# A nanobody against a Flavobacterium plasmid stabilization protein

## The starting design and how it sat

The starting design was a nanobody of 126 residues, modelled against a plasmid stabilization protein from Flavobacterium sp., possibly just one domain of it.

Target sequence: MEIIFMNSYLRALKKIKNADLILDLNKAIENVENAVTFSEILNVKKLSGFSNCYRIKVNNYRIGLVLDNNVITFVQFEHRKDIYKKFP

Starting nanobody: QVQLQESGGGLVQAGGSLRLSCAASERTYLILAMGWFRQGPGKEREFAAAIKLASGSTYYADSVKGRFTISRDNDKNTVYLQMNSLKPDDTAVYYCAATNSSRGDIITSADSYKYWGQGTQVTVSS

The two are predicted to dock like this:
């Protein structure tokens, strides 16, 4: 599936220094890009109360996603305790 | 910020080969695709080749199909452009570029690319 990185996601990534987290993040990105359909994406969950908002679990972190016309926009990246303060 | 550094340009006779390299900074997880654009004398910058970094899917301009091959080494944060059967019309400055999108419909457009290298000259003599 096709991906866009929003500036909010890119800004959140600037703080990452953990090599293992970077590897797992790259695996998550690869899984999304190689998926033919949304149902093939691993560790994804739909957010209640929103029509097109999802999250991917990466260790103790979450990627906030928006799905539109088979394009997946990465909107936010935060620790699981903080992700829903900023996303959606 | 992603920084891109091209290398491998030079002078070569028609029918010859060159391999261009583009090394990206250690922040390559911020980019989804890399490509090569070229600008010949008195011409506008044009698309040559692109690759999606996660899937490895490749895209080529019609003018280079069958002669140029783009590849990636994700462990080295590097993409390569193998250029074979070079023609005088391939003479150009070759620019490496990177983007935050993996959309196939815009991957061939220079306007979709956010990060650019300085360029490397390729000259093909007759």
């Amino acid at each position: 599936m096709e991906i866009i990185f929003m500036n909010s996601y890119l800004r959140a990534l600037k703080k990452i220094k953990n090599a293992d987290l970077i590897l797992d993040l790259n695996k998550a990105i690869e899984n999304v890009e190689n998926a033919v359909t949304f149902s093939e994406i691993l560790n994804v969950k739909k957010l209640s109360g929103f029509s097109n908002c999802y999250r991917i679990k990466v260790n103790n972190y979450r990627i906030g996603l928006v799905l539109d016309n088979n394009v997946i926009t990465f909107v936010q990246f935060e620790h699981r305790k903080d992700i829903y303060k900023k996303f959606p | 910020q992603v920084q891109l550094q091209e290398s491998g340009g030079g002078l070569v006779q028609a029918g010859g080969s060159l391999r261009l390299s583009c090394a990206a900074s250690e922040r390559t997880y911020l980019i989804l695709a890399m490509g090569w654009f070229r600008q010949g004398p008195g011409k506008e910058r044009e698309f040559a080749a692109a690759i999606k970094l996660a899937s490895g899917s490749t895209y080529y301009a019609d003018s280079v199909k069958g002669r140029f091959t783009i590849s990636r080494d994700n462990d080295k944060n590097t993409v390569y452009l193998q250029m074979n059967s070079l023609k005088p019309d391939d003479t150009a400055v070759y620019y490496c570029a990177a983007t935050n999108s993996s959309r196939g419909d815009i991957i061939t457009s220079a306007d979709s690319y956010k990060y650019w290298g300085q360029g490397t000259q390729v000259t093909v003599s007759s």

Every structure and binding outcome here came from computer prediction, and none from an experiment. Residues are numbered sequentially along each chain, not by an antibody scheme.

The binder's CDR3 ran along the target's N-terminal strand, with Asn100 and Ser102 forming backbone hydrogen bonds to target Phe5 and Ile3. In CDR1, Tyr29 and Leu30 covered a greasy helical patch of target Leu10, Leu13 and Ile22. In CDR2, Lys52, Ala54 and Ser55 gathered around target Glu33. Each step made one or more replacements in the baseline, the best design up to that point.

## CDR1 and CDR2 against the helices

We began with Tyr29Trp, which ranked worse. The tyrosine had rested on target Leu13 and Ile22 and hydrogen-bonded to the Leu13 backbone. With tryptophan, no reliable pose emerged, so we can only suspect that the larger ring fitted poorly.

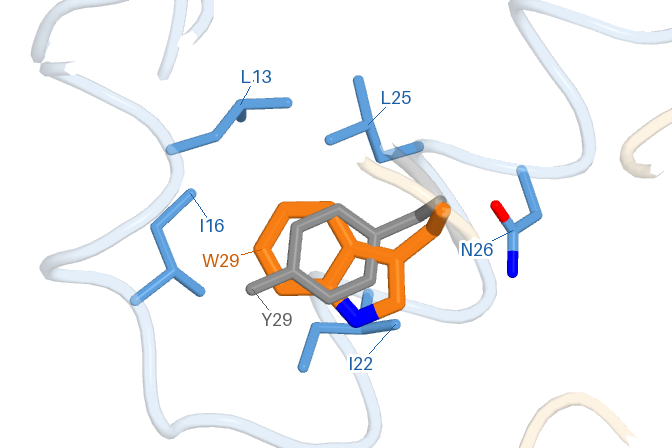
Tyr29Trp near target Leu13, Ile22 and Asn26, with the old side chain gray, the new one orange and target residues blue. Only one of the repeated predictions is pictured each time, with dashes for its possible hydrogen bonds; the discussion ignores those that don't recur across predictions.

Next came Ala54Phe, and predicted affinity rose sharply. Alanine had touched target Glu30 and Glu33. Phenylalanine gave up a backbone hydrogen bond to Glu33 but extended the packing to Asn26 and Ile29, probably covering helical surface that a methyl group could not reach. This became the baseline.

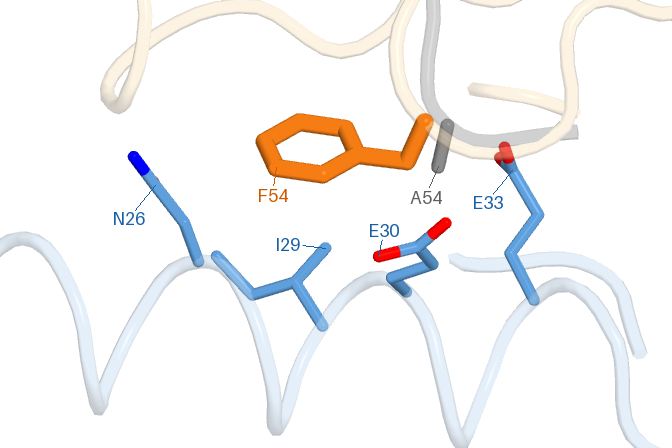
Ala54Phe beside target Asn26, Ile29, Glu30 and Glu33.

## CDR3 along the N-terminal strand

Ser55Ala + Arg103His was strongly disfavored by the calculation. Ala55 kept serine's contacts with target Glu33, although binder Lys52 lost its own. Arginine had lain across target Glu2, Ile4 and Val71; histidine gained a backbone hydrogen bond to Glu2 but missed Ile4. Its shorter reach may have mattered, though the two replacements could not be separated.

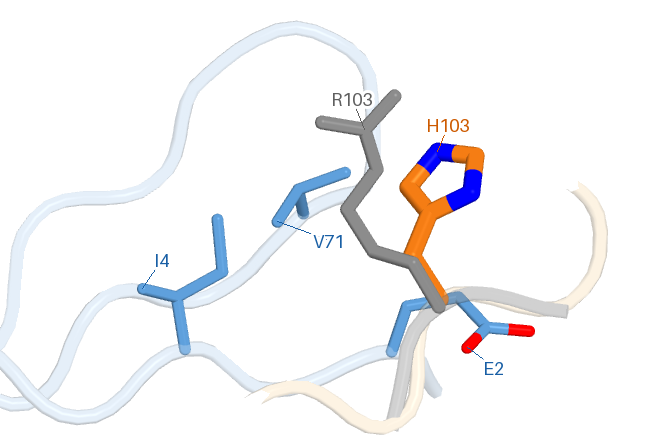
Arg103His with target Glu2, Ile4 and Val71.

Asn100Trp + Arg103His also ranked far worse, and the model could not place the binder with confidence. Asn100 had paired with the backbone of target Phe5 and touched Leu10. An indole could have crowded that pairing, but His103 was an equally possible cause.

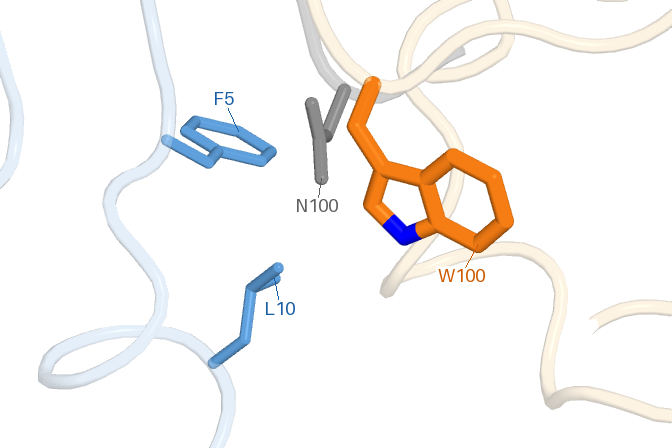
Asn100Trp next to target Phe5 and Leu10.

Then Thr99Ile + Ser101Thr + Gly104Asn was predicted to improve binding. Ser101 had only grazed the target strand, whereas threonine hydrogen-bonded to the Ile3 backbone and packed against Ile4, a plausible use of its hydroxyl and methyl together. Asn104 kept glycine's backbone bond to target Glu2 and added side-chain bonding and packing there. Position 99 made no lasting contact either way. All three were carried forward, with the credit shared.

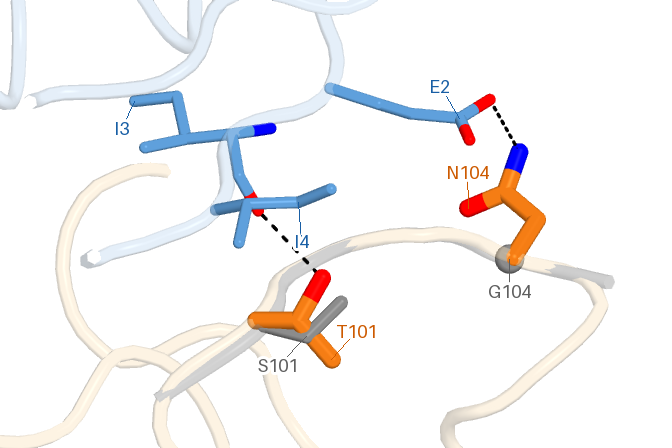
Ser101Thr and Gly104Asn along target Glu2, Ile3 and Ile4.

## Around target Phe5 and the neighboring helices

The calculation favored Ile31Val + Leu32Ala, which joined the baseline. Position 31 still just brushed target Phe5, and Ala32 packed against Ile3 and Phe5 as leucine had. Nearby, binder Phe54 now reached Phe5, while Asn100 gained a side-chain hydrogen bond to the Phe5 backbone and left Leu10. Perhaps the smaller side chains let their neighbors settle closer to the strand.

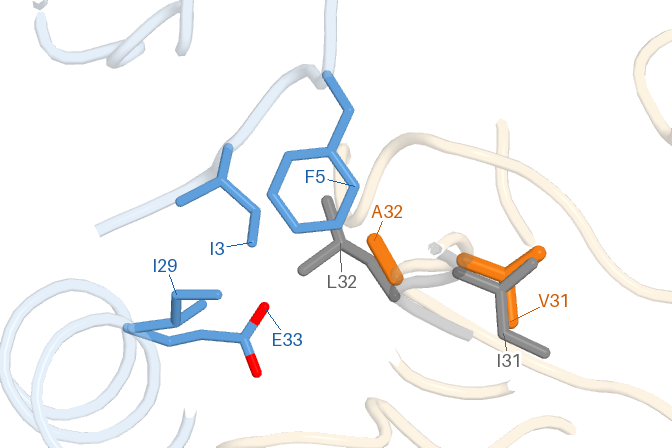
Leu32Ala and Ile31Val near target Ile3, Phe5, Ile29 and Glu33.

With Tyr29Arg + Lys52Gly + Asn100Ser, predicted affinity fell steeply and no dependable pose remained. The old side chains had touched the target's Leu13 and Ile22, its Glu33, and its Phe5 backbone, respectively. With every binding loop altered at once, the loss could not be assigned to one replacement.

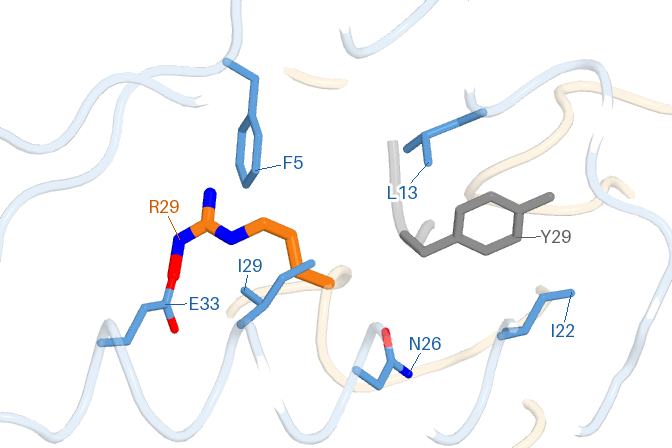
Tyr29Arg amid target Leu13, Ile22 and Asn26.

Tyr29Gly alone ranked about the same, so the baseline stood. Glycine gave up most of the ring's packing, and the binder lost its Leu30 contact with target Leu10 and its Asn100 side-chain bond. However, binder Arg27 moved onto target Ile22 and hydrogen-bonded to the Leu13 backbone. That apparent compensation suggested that the ring was dispensable, even though tryptophan had been poorly tolerated.

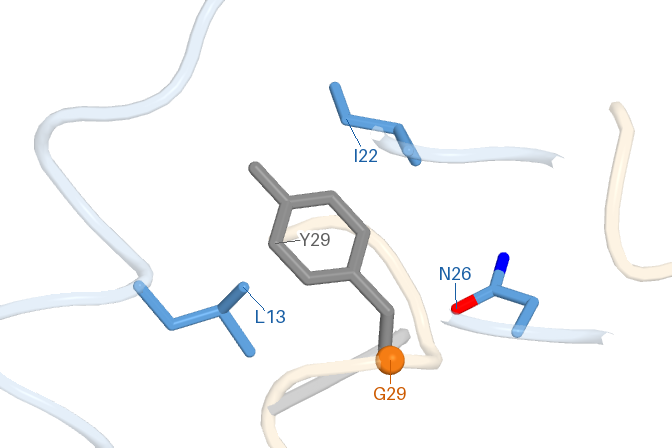
Tyr29Gly opposite target Leu13, Ile22 and Asn26.

Tyr29Phe + Phe54Ala + Thr101Ser was predicted to impair binding severely. Phe29 kept tyrosine's packing and added target Leu25. But Ala54 no longer reached target Phe5 or Asn26, and Ser101 held its hydrogen bond while losing Ile4. The same Leu30 and Asn100 contacts disappeared as in the previous step. Given how much Ala54Phe had contributed alone, its reversal was the likeliest cause.

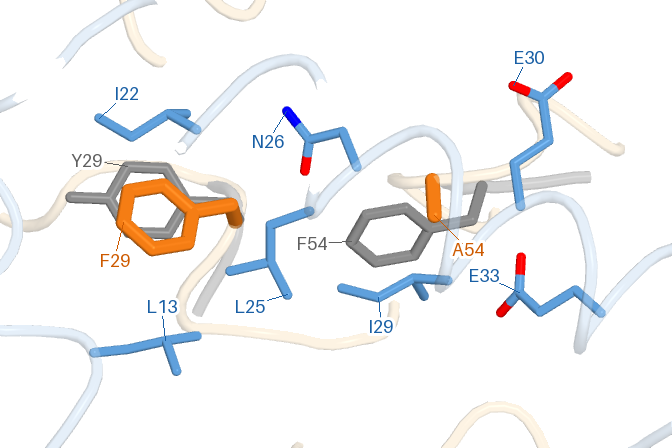
Phe54Ala and Tyr29Phe facing target Leu13, Ile22, Leu25, Asn26, Ile29 and Glu30.

## Target Glu33 and Glu2

Phe54Tyr + Ser55His ranked worse. Tyr54 kept the ring's contacts and added target Glu33. His55 reached target Asn34 but lacked the side-chain hydrogen bond that Ser55 by then made to Glu33. Losing that bond, or bringing a hydroxyl into a partly greasy site, may have outweighed the extra packing.

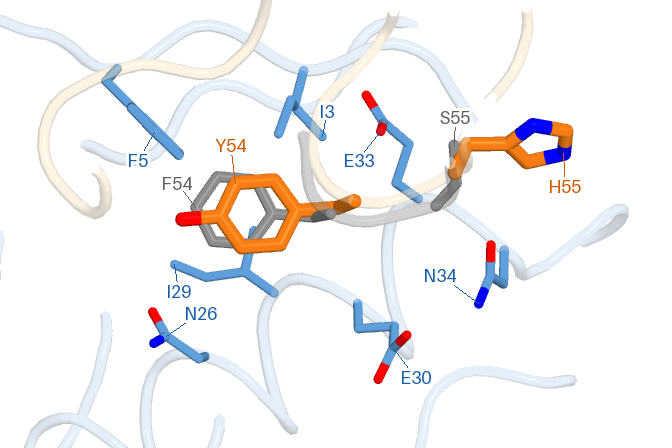
Phe54Tyr and Ser55His with target Phe5, Ile29, Glu30, Glu33 and Asn34.

The single replacement Ser102Lys was heavily disfavored, leaving the binder without a trustworthy pose. Serine had paired with the backbone of target Ile3 while its hydroxyl bonded to both that backbone and Glu33. Lysine might seem a good partner for the nearby glutamates, but it was probably too long for this tight junction of strand and helix.

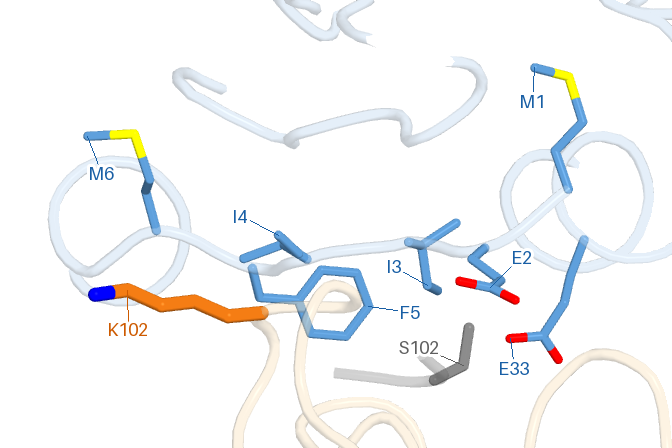
Ser102Lys laid onto the earlier design's pose, near target Glu2, Ile3 and Glu33.

Predicted affinity also dropped sharply with Phe54Tyr + Ser102Arg, and again the placement was uncertain. Arginine, like lysine, put a long charged chain where serine had linked target Ile3 and Glu33. Since Tyr54 had been compatible with a bound pose earlier, suspicion fell mainly on Arg102.

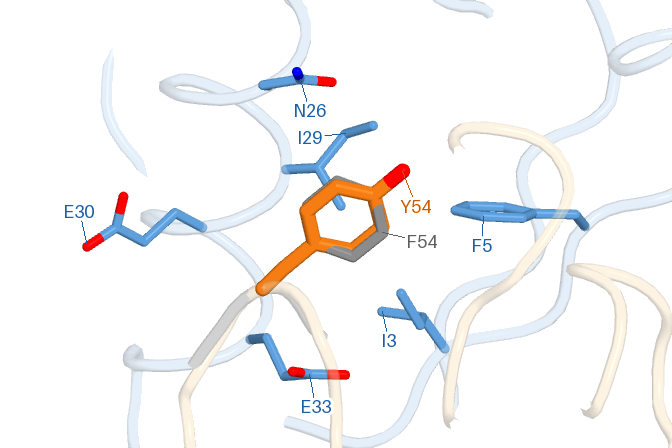
Phe54Tyr laid onto the earlier design's pose, beside target Phe5, Asn26, Ile29 and Glu30.

Ser55Arg + Ser102Thr + Arg103Glu ranked far below the baseline. Thr102 preserved the bonds to target Ile3 and gained one to Glu2, but neither it nor Arg55 kept a side-chain hydrogen bond to Glu33. Glu103 held target Ile4 and Val71 but left Glu2, as might be expected of like charges. Binder Asn104 lost its side-chain hold on Glu2 too, and Asp105 moved away from it. A new salt bridge from binder Lys52 to Glu2 evidently did not compensate.

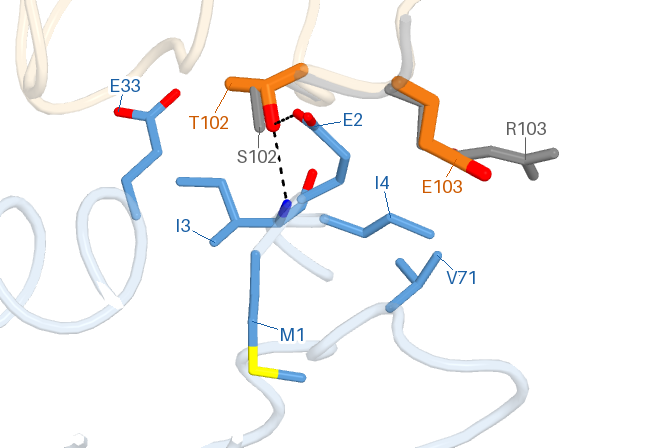
Ser102Thr and Arg103Glu near target Glu2, Ile3, Ile4, Glu33 and Val71.

Lys52Glu + Leu53Tyr was predicted to weaken binding greatly, and gave no credible pose. Lys52 had lain against target Glu33, while Leu53 had made no consistent contact. Placing an acid beside that glutamate was plausibly repulsive, although the bulkier Tyr53 could also have disturbed the loop.

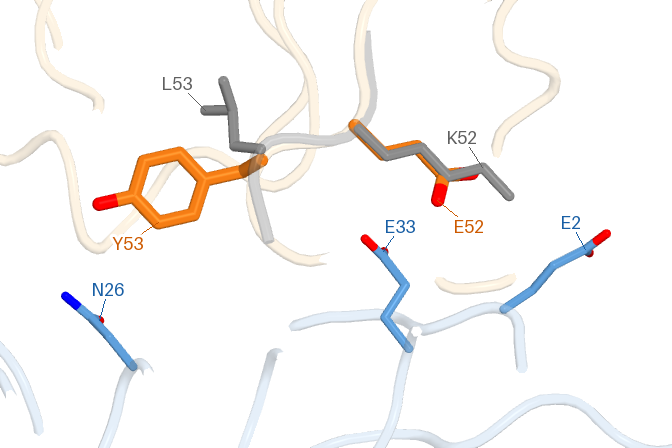
Lys52Glu and Leu53Tyr laid onto the earlier design's pose, with target Glu2, Asn26 and Glu33.

## The CDR1 rim and the strand edge

Val31Gln left the ranking essentially unchanged and was not kept. Glutamine, like valine, only skimmed target Phe5, which suggested a tolerant position at the rim. Binder Asp105 no longer sat near the like-charged target Glu2, but this brought no clear predicted gain.

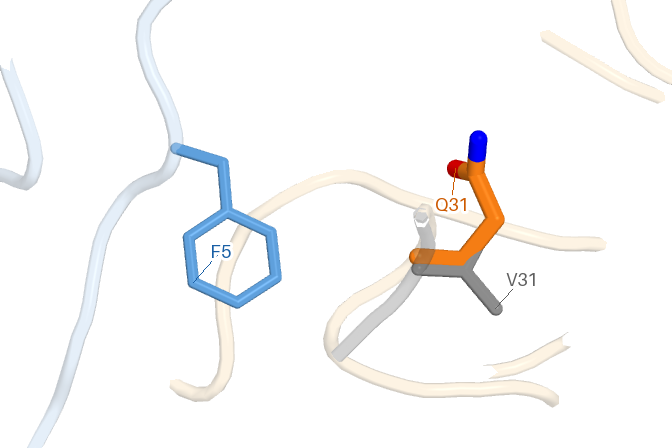
Val31Gln beside target Phe5.

The calculation strongly disfavored Arg27Leu + Thr101Val and found no secure pose. Arg27 had rested against target Lys14. Valine matched the shape of Thr101 but lacked a hydroxyl to bond with the target's Ile3 backbone. That was a reasonable explanation, though Leu27 was never tested separately.

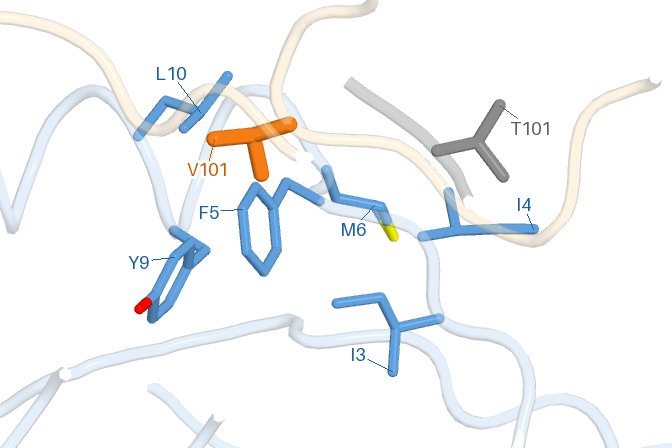
Thr101Val laid onto the earlier design's pose, along target Ile3, Ile4 and Phe5.

## What this target asks of a binder

The best design overall carried Ile31Val + Leu32Ala + Ala54Phe + Thr99Ile + Ser101Thr + Gly104Asn. It ranked far better than the start, with a confidently predicted interface.

Final nanobody: QVQLQESGGGLVQAGGSLRLSCAASERTYLVAAMGWFRQGPGKEREFAAAIKLFSGSTYYADSVKGRFTISRDNDKNTVYLQMNSLKPDDTAVYYCAAINTSRNDIITSADSYKYWGQGTQVTVSS

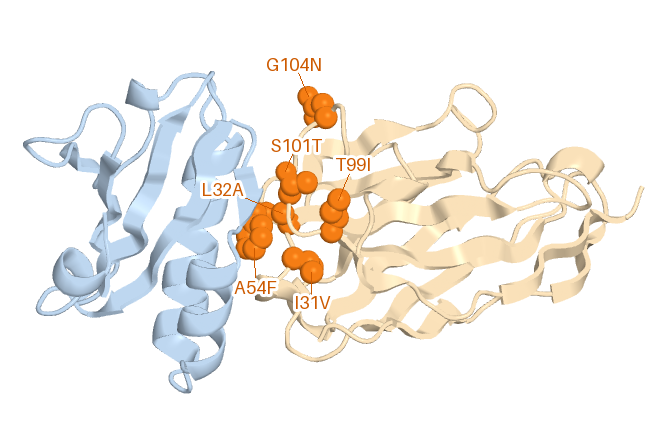
The final complex, with the target pale blue, the binder pale orange and side chains differing from the start as orange spheres.

The predictions favored a binder that paired with the target's N-terminal strand while covering the adjacent helices. The clearest single gain was phenylalanine at binder position 54, against target Phe5, Asn26, Ile29 and Glu30. The clearest single requirement was a small residue at 102, where serine bridged target Ile3 and Glu33.

Grouped replacements gave less certain support for compact polar residues along the strand, namely Asn100, Thr101 and Asn104, and for the long Arg103 over target Glu2, Ile4 and Val71. They likewise favored Lys52 and Ser55 beside target Glu33, and a small Ala32 against Ile3 and Phe5. Binder Leu30 covered target Leu10 and Leu13 but was never varied, while position 29 tolerated glycine and position 31 glutamine.

The predictions argued against long basic side chains at 102 and tryptophan at 29. More tentatively, they disfavored shrinking position 54, adding bulk at 100, removing the hydroxyl at 101, and placing acids at 52 or 103 beside the target's glutamates.